Student: What is the starting design, and how does it sit on the target?

Tutor: It is a 63-residue minibinder with no reliably predicted placement on its target, a C-type lectin from Pristionchus, or possibly one domain of it. All structures and binding outcomes here are computed rather than measured.

Student: So these are the chains. The target: MRFFIVTSILVGLCGTAPAQPASTCGDFSTYTNPQSGKSTCYLIETSWASWNEAEADCVQRGGHLASIHDDNLNSFLRNAARDAGIYDSFHIGLTDARFGSGFAWSDDSVLNYSNFGPGIPNINYGHCMYLQIQNLPGLSSGLWFNEQCDDYNLPYVCTKN

The starting binder: DLKISIVEREGRRIRVLVHTTAEGDRYVAVMEPTSPKLVVVKIEPGEDEDEIVELALAIRLAL

What does L2R do, in the binder's first strand?

Tutor: It is predicted to leave the complex about as stable as before. Neither leucine nor arginine gives a dependable pose, so the starting design remains the reference, our best so far.

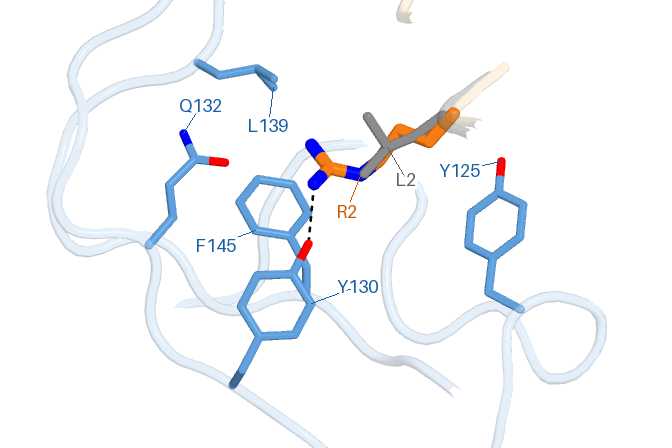
L2R near target Y125, Y130 and F145, with the old binder overlaid on the new pose, the old side chain gray, the new one orange and target residues blue. These views use one predicted model apiece and draw its polar contacts as dashes; the description keeps to bonds found in a majority of the models.

Student: What about I4W+A29E, in the first and third strands?

Tutor: The pair is predicted to destabilize the complex. It adds bulk and a negative charge, but with the placement still uncertain, no contact explains the loss.

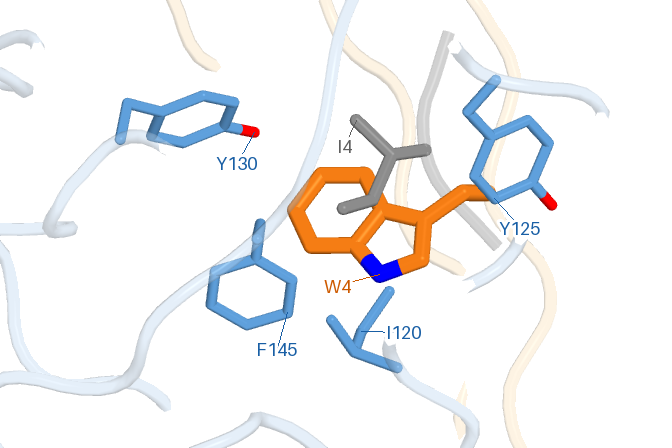
I4W with target I120, Y125, Y130 and F145.

Student: And R15Q, in the second strand?

Tutor: Destabilization is predicted here too. A positive charge disappears, though neither version has a trustworthy pose to show why that matters.

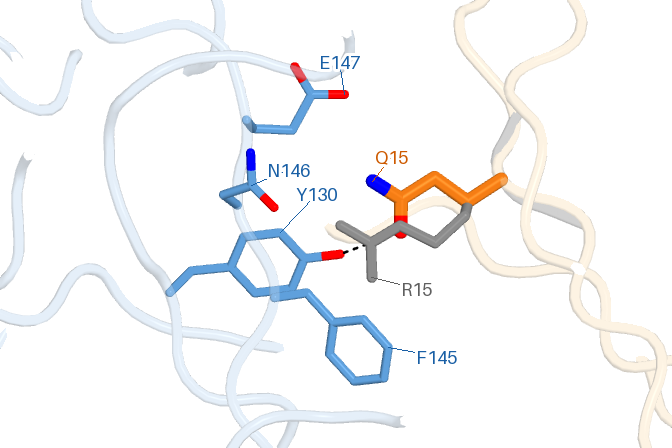
R15Q with target Y130, F145, N146 and E147, old binder overlaid.

Student: How does V40L fare, in the fourth strand?

Tutor: Predicted stability is essentially unchanged. The larger hydrophobic side chain leaves the pose unresolved, and the reference stays.

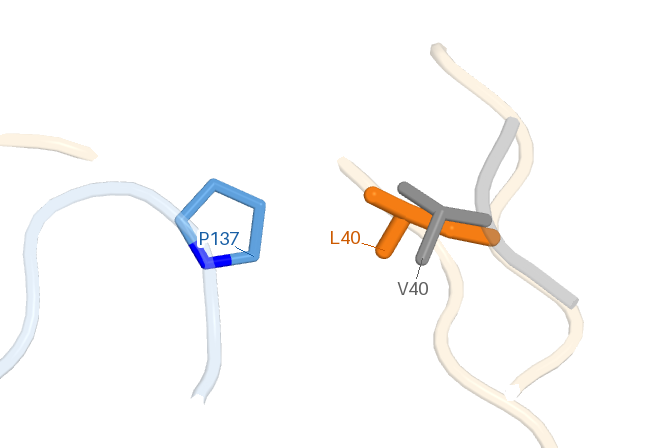
V40L beside target P137.

Student: What happens with H19Y, in the second strand?

Tutor: This mutant is predicted to stabilize the complex and becomes the reference. A credible pose emerges, with binder Y19 hydrogen-bonding to the backbone of target P137 and resting against target L139. Tyrosine probably suits this loop because its ring covers nonpolar surface while its hydroxyl can reach a backbone partner.

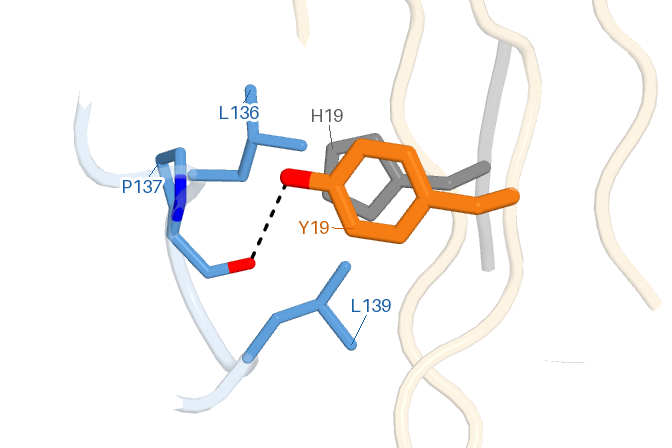
H19Y with target L136, P137 and L139.

Student: What does R15A do to that reference?

Tutor: It is predicted to destabilize the complex. Binder R15 forms a salt bridge with target D88, hydrogen-bonds to S89, Q132 and Y152, and lies against Y130 and Y152. Alanine offers neither the charge nor the reach, which likely explains why the pose becomes uncertain again.

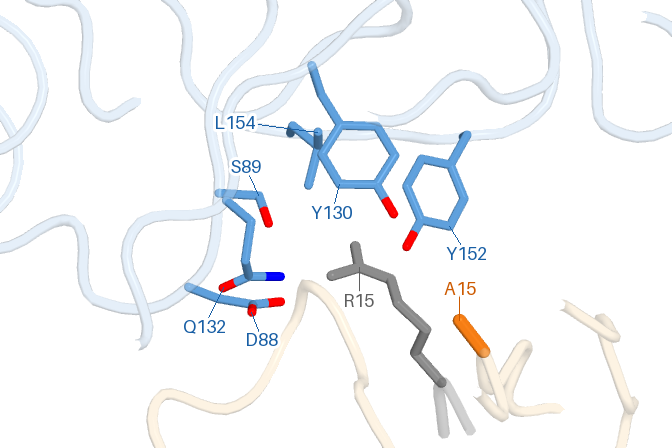
R15A with target D88, S89, Y130, Q132 and Y152.

Student: How about I6V+L17E+E32D+V40H?

Tutor: Together they are predicted to destabilize the complex greatly. In the reference, binder I6 meets target Y152, L17 meets F145 and V40 meets P137, while E32 only grazes D88. The mutant has no dependable pose. Putting polar groups against F145 and P137 may be costly, but no single change is isolated.

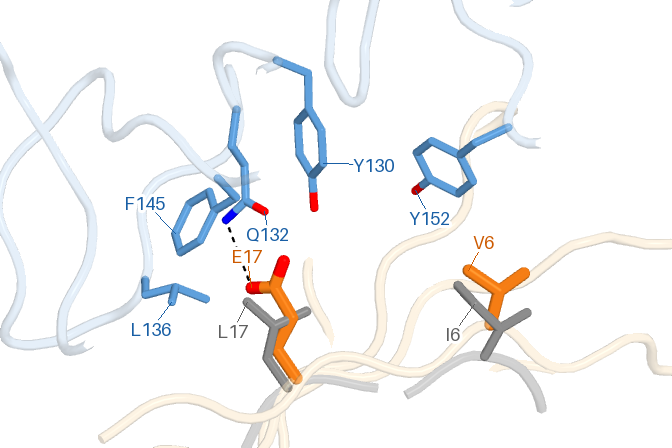
L17E and I6V with target Y130, Q132, L136, F145 and Y152.

Student: And I6V+R60Y?

Tutor: The prediction is a more stable complex, so both changes carry forward. Binder V6 keeps isoleucine's contact with target Y152, and position 60, in the helix, has no lasting target contact either way. The pose moves: binder A29 gains target L136 and binder M31 gains Q134 and L136, while binder I4 leaves Y125. That repacking may help, though neither change can be credited alone.

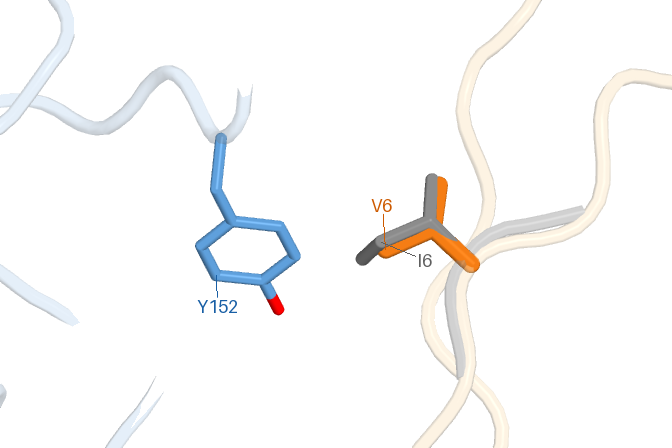
I6V beside target Y152, old binder overlaid.

Student: What comes of I4Y+V6D+R15D+L38V?

Tutor: A large destabilization is predicted. Binder Y4 trades isoleucine's contact with target F145 for packing and a hydrogen bond at Y152, but D6 loses Y152, and the shorter V38 only brushes target Q134 and L136. Binder D15 puts a negative charge near target D88, replacing a salt bridge. The pose shifts, and binder P33 loses its backbone hydrogen bonds to target Y87 and D88. Repulsion is a plausible contributor.

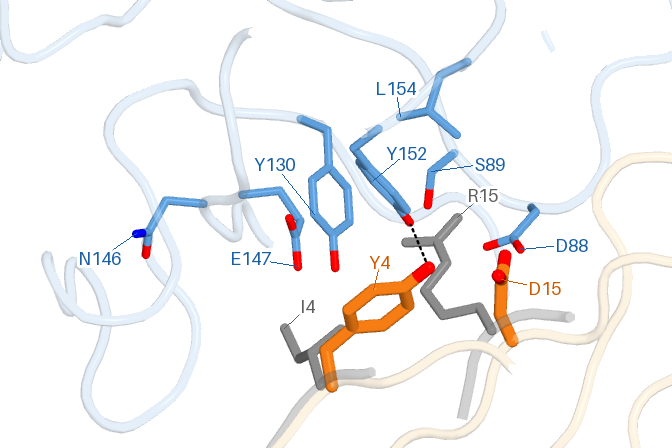
R15D and I4Y with target D88, S89, Y130, E147 and Y152.

Student: What about the loop changes E32Q+P33L+S35A+E47D?

Tutor: They are predicted to destabilize the complex severely. Binder positions 32 and 35 remain marginal, and 47 stays without a steady partner. Leucine at 33 keeps target W48, D88 and L154 but loses P155 and the backbone bonds to Y87 and D88. Binder V6, A29 and M31 also lose packing. Proline's rigidity may shape this loop, although the other changes cloud that inference.

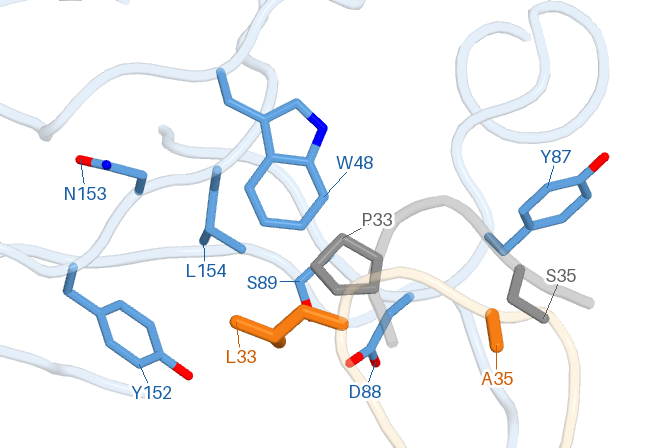
P33L and S35A with target W48, Y87, D88 and L154.

Student: And P36V, in the same loop?

Tutor: That is predicted to stabilize the complex, making it the reference. Both side chains lie against target Y87, so the gain may arise elsewhere: binder L2 reaches target P118, I4 regains Y125, and R13 forms a salt bridge with D151. Meanwhile binder M31 loses target Q134, and binder P33 gives up its backbone bonds, so those are apparently not indispensable.

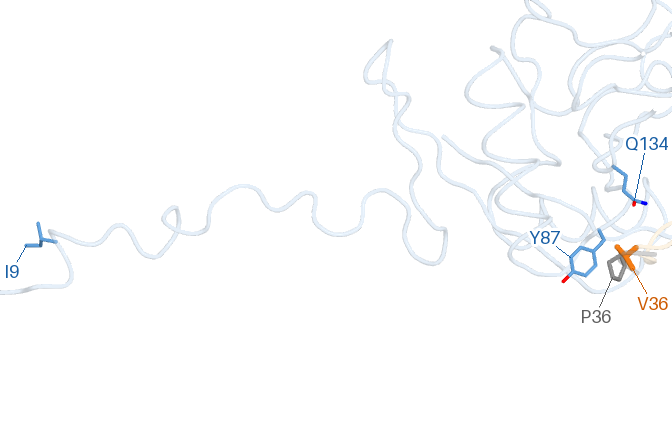
P36V with target I9, Y87 and Q134.

Student: What does L2K do?

Tutor: It is predicted to destabilize the complex sharply. Lysine keeps leucine's contact with target F145, loses P118 and hydrogen-bonds to Y130. The binder shifts, and its R13 loses the salt bridge to target D151 and hydrogen bonds to D151 and Y152. Those losses may contribute, but the contacts do not clearly account for so large a drop.

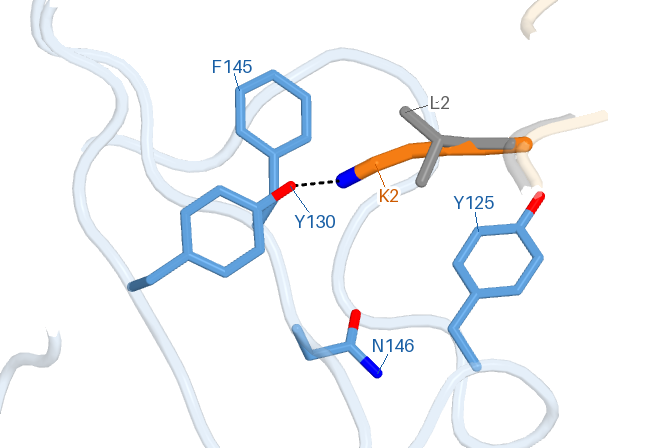
L2K with target Y125, Y130, F145 and N146, old binder overlaid.

Student: How does L2R+R13N+P33L+L57V turn out?

Tutor: The predicted complex is far less stable. Binder R2 keeps target F145 and adds hydrogen bonds at Y125 and Y130, but N13 retains none of arginine's hold on D151 and Y152. Binder L33 meets target W48, D88 and L154, where proline met Y152 and L154, and helix position 57 stays uninvolved. In the shifted pose, binder R15 gains a bond to target Y152, while I4 and V6 lose their aromatic partners. The blame cannot be divided.

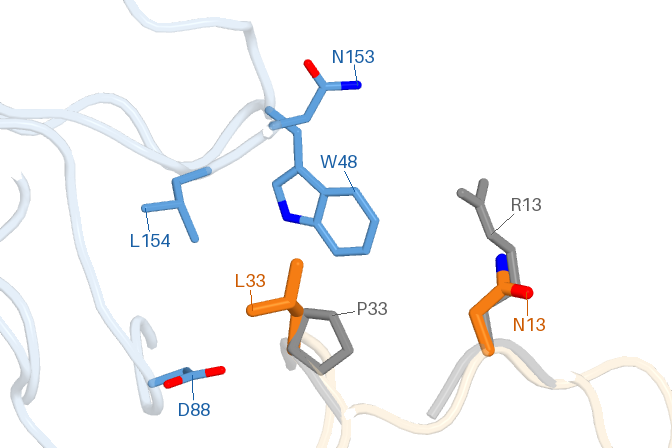
P33L and R13N with target W48, D88, N153 and L154, old binder overlaid.

Student: And L2E+I4L?

Tutor: This pair is predicted to destabilize the complex heavily. Both binder positions lose target F145: E2 keeps only P118, and L4 lies against I120 and Y125, bonding to the latter through its backbone. As the pose moves, binder V6 swaps target Y152 for Y125, and binder R13 switches its salt bridge from D151 to E147. The new contacts seem poor compensation.

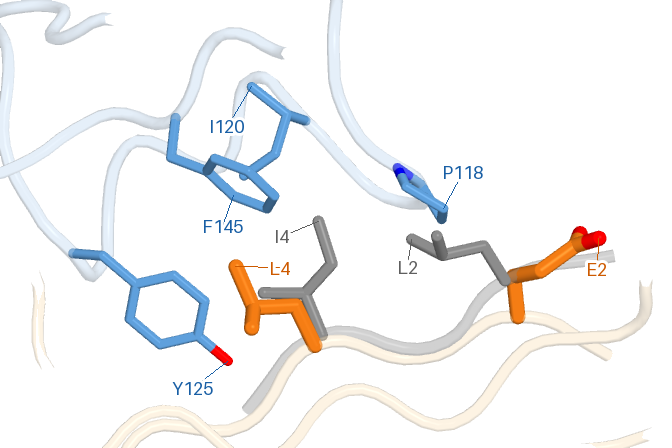
I4L and L2E with target P118, I120, Y125 and F145, old binder overlaid.

Student: What about E32R?

Tutor: It is predicted to destabilize the complex by a wide margin. A positive charge near target D88 might look attractive, but either side chain only skims that residue. The contacts leave this result unexplained.

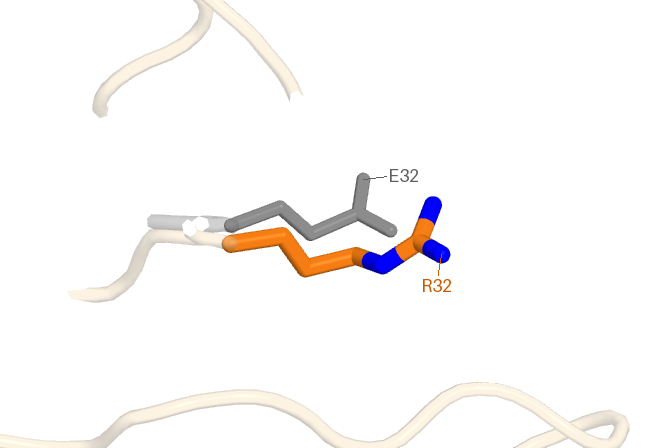
E32R, with no target residue close enough to draw.

Student: What happens with L2R+M31S+S35V+V36P?

Tutor: The combination is predicted to stabilize the complex and becomes the reference. Binder R2 keeps target F145, exchanges P118 for Y125 and hydrogen-bonds to Y130. Where methionine leaned on target D88, binder S31 hydrogen-bonds to D88 and Q134. Binder V35 only grazes target Y87, and the restored P36 still rests on it. The pose adjusts: binder I4 moves from target Y125 and F145 to Y152, binder R15 gains a bond to Q134, and binder R13 loses one to D151's backbone. A better polar fit around D88 is plausible, but the credit belongs to the set.

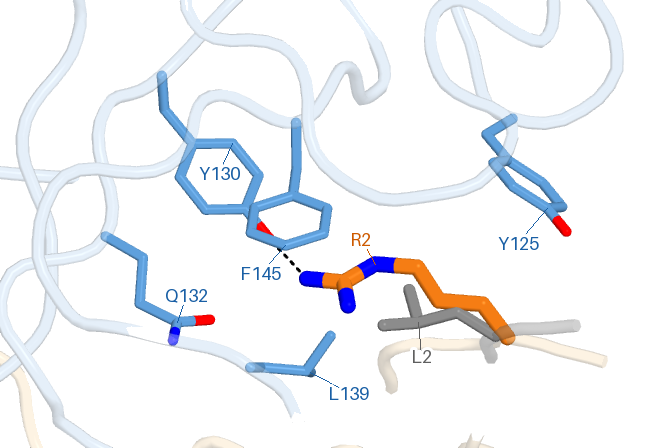
L2R with target Y125, Y130, Q132, L139 and F145, old binder overlaid.

Student: Which design is best overall?

Tutor: That last mutant, L2R+I6V+H19Y+M31S+S35V+R60Y relative to the start. It is predicted to form a far more stable complex, with a confidently modelled interface. Its sequence: DRKISVVEREGRRIRVLVYTTAEGDRYVAVSEPTVPKLVVVKIEPGEDEDEIVELALAIYLAL

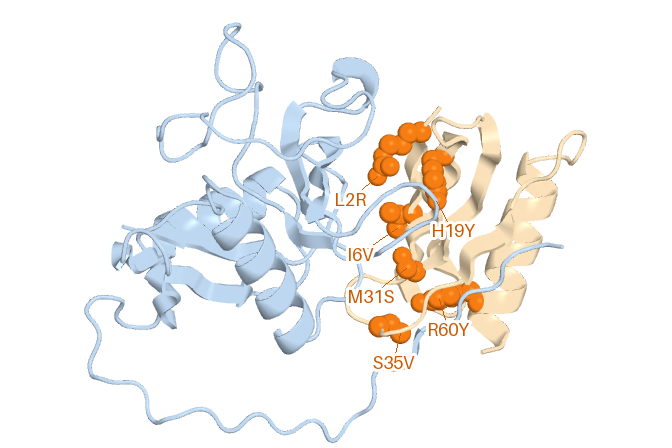
The final complex, with the target pale blue, the binder pale orange and side chains that differ from the start as orange spheres.

Student: So what does this target want from a binder?

Tutor: The predictions favor tyrosine at binder position 19, against the target's L136, P137 and L139, and arginine at 15, pairing with target D88 amid a hydrogen-bond network. Single changes support both.

The remaining preferences rest on the modelled pose and on combined changes. Binder Y27, A29, L38 and V40 supply nonpolar cover for target L136 and P137, while aliphatic I4 and V6 meet target Y152. A small hydrogen-bonding residue at binder 31 suits target D88 and Q134. In the binder's loop, P33 fits target W48, L154 and P155, T34 bonds to W48, and proline or valine at 36 meets Y87. Arginine at binder 2 suits target Y125, Y130 and F145, but appears in an improved design only with its accompanying changes.

The predictions disfavor replacing binder R15 with a neutral or acidic residue, as well as lysine at 2 and arginine at 32. Leucine at 33 and acidic residues at 2, 6, 17 or 29 also deserve caution, though they appear only in combinations.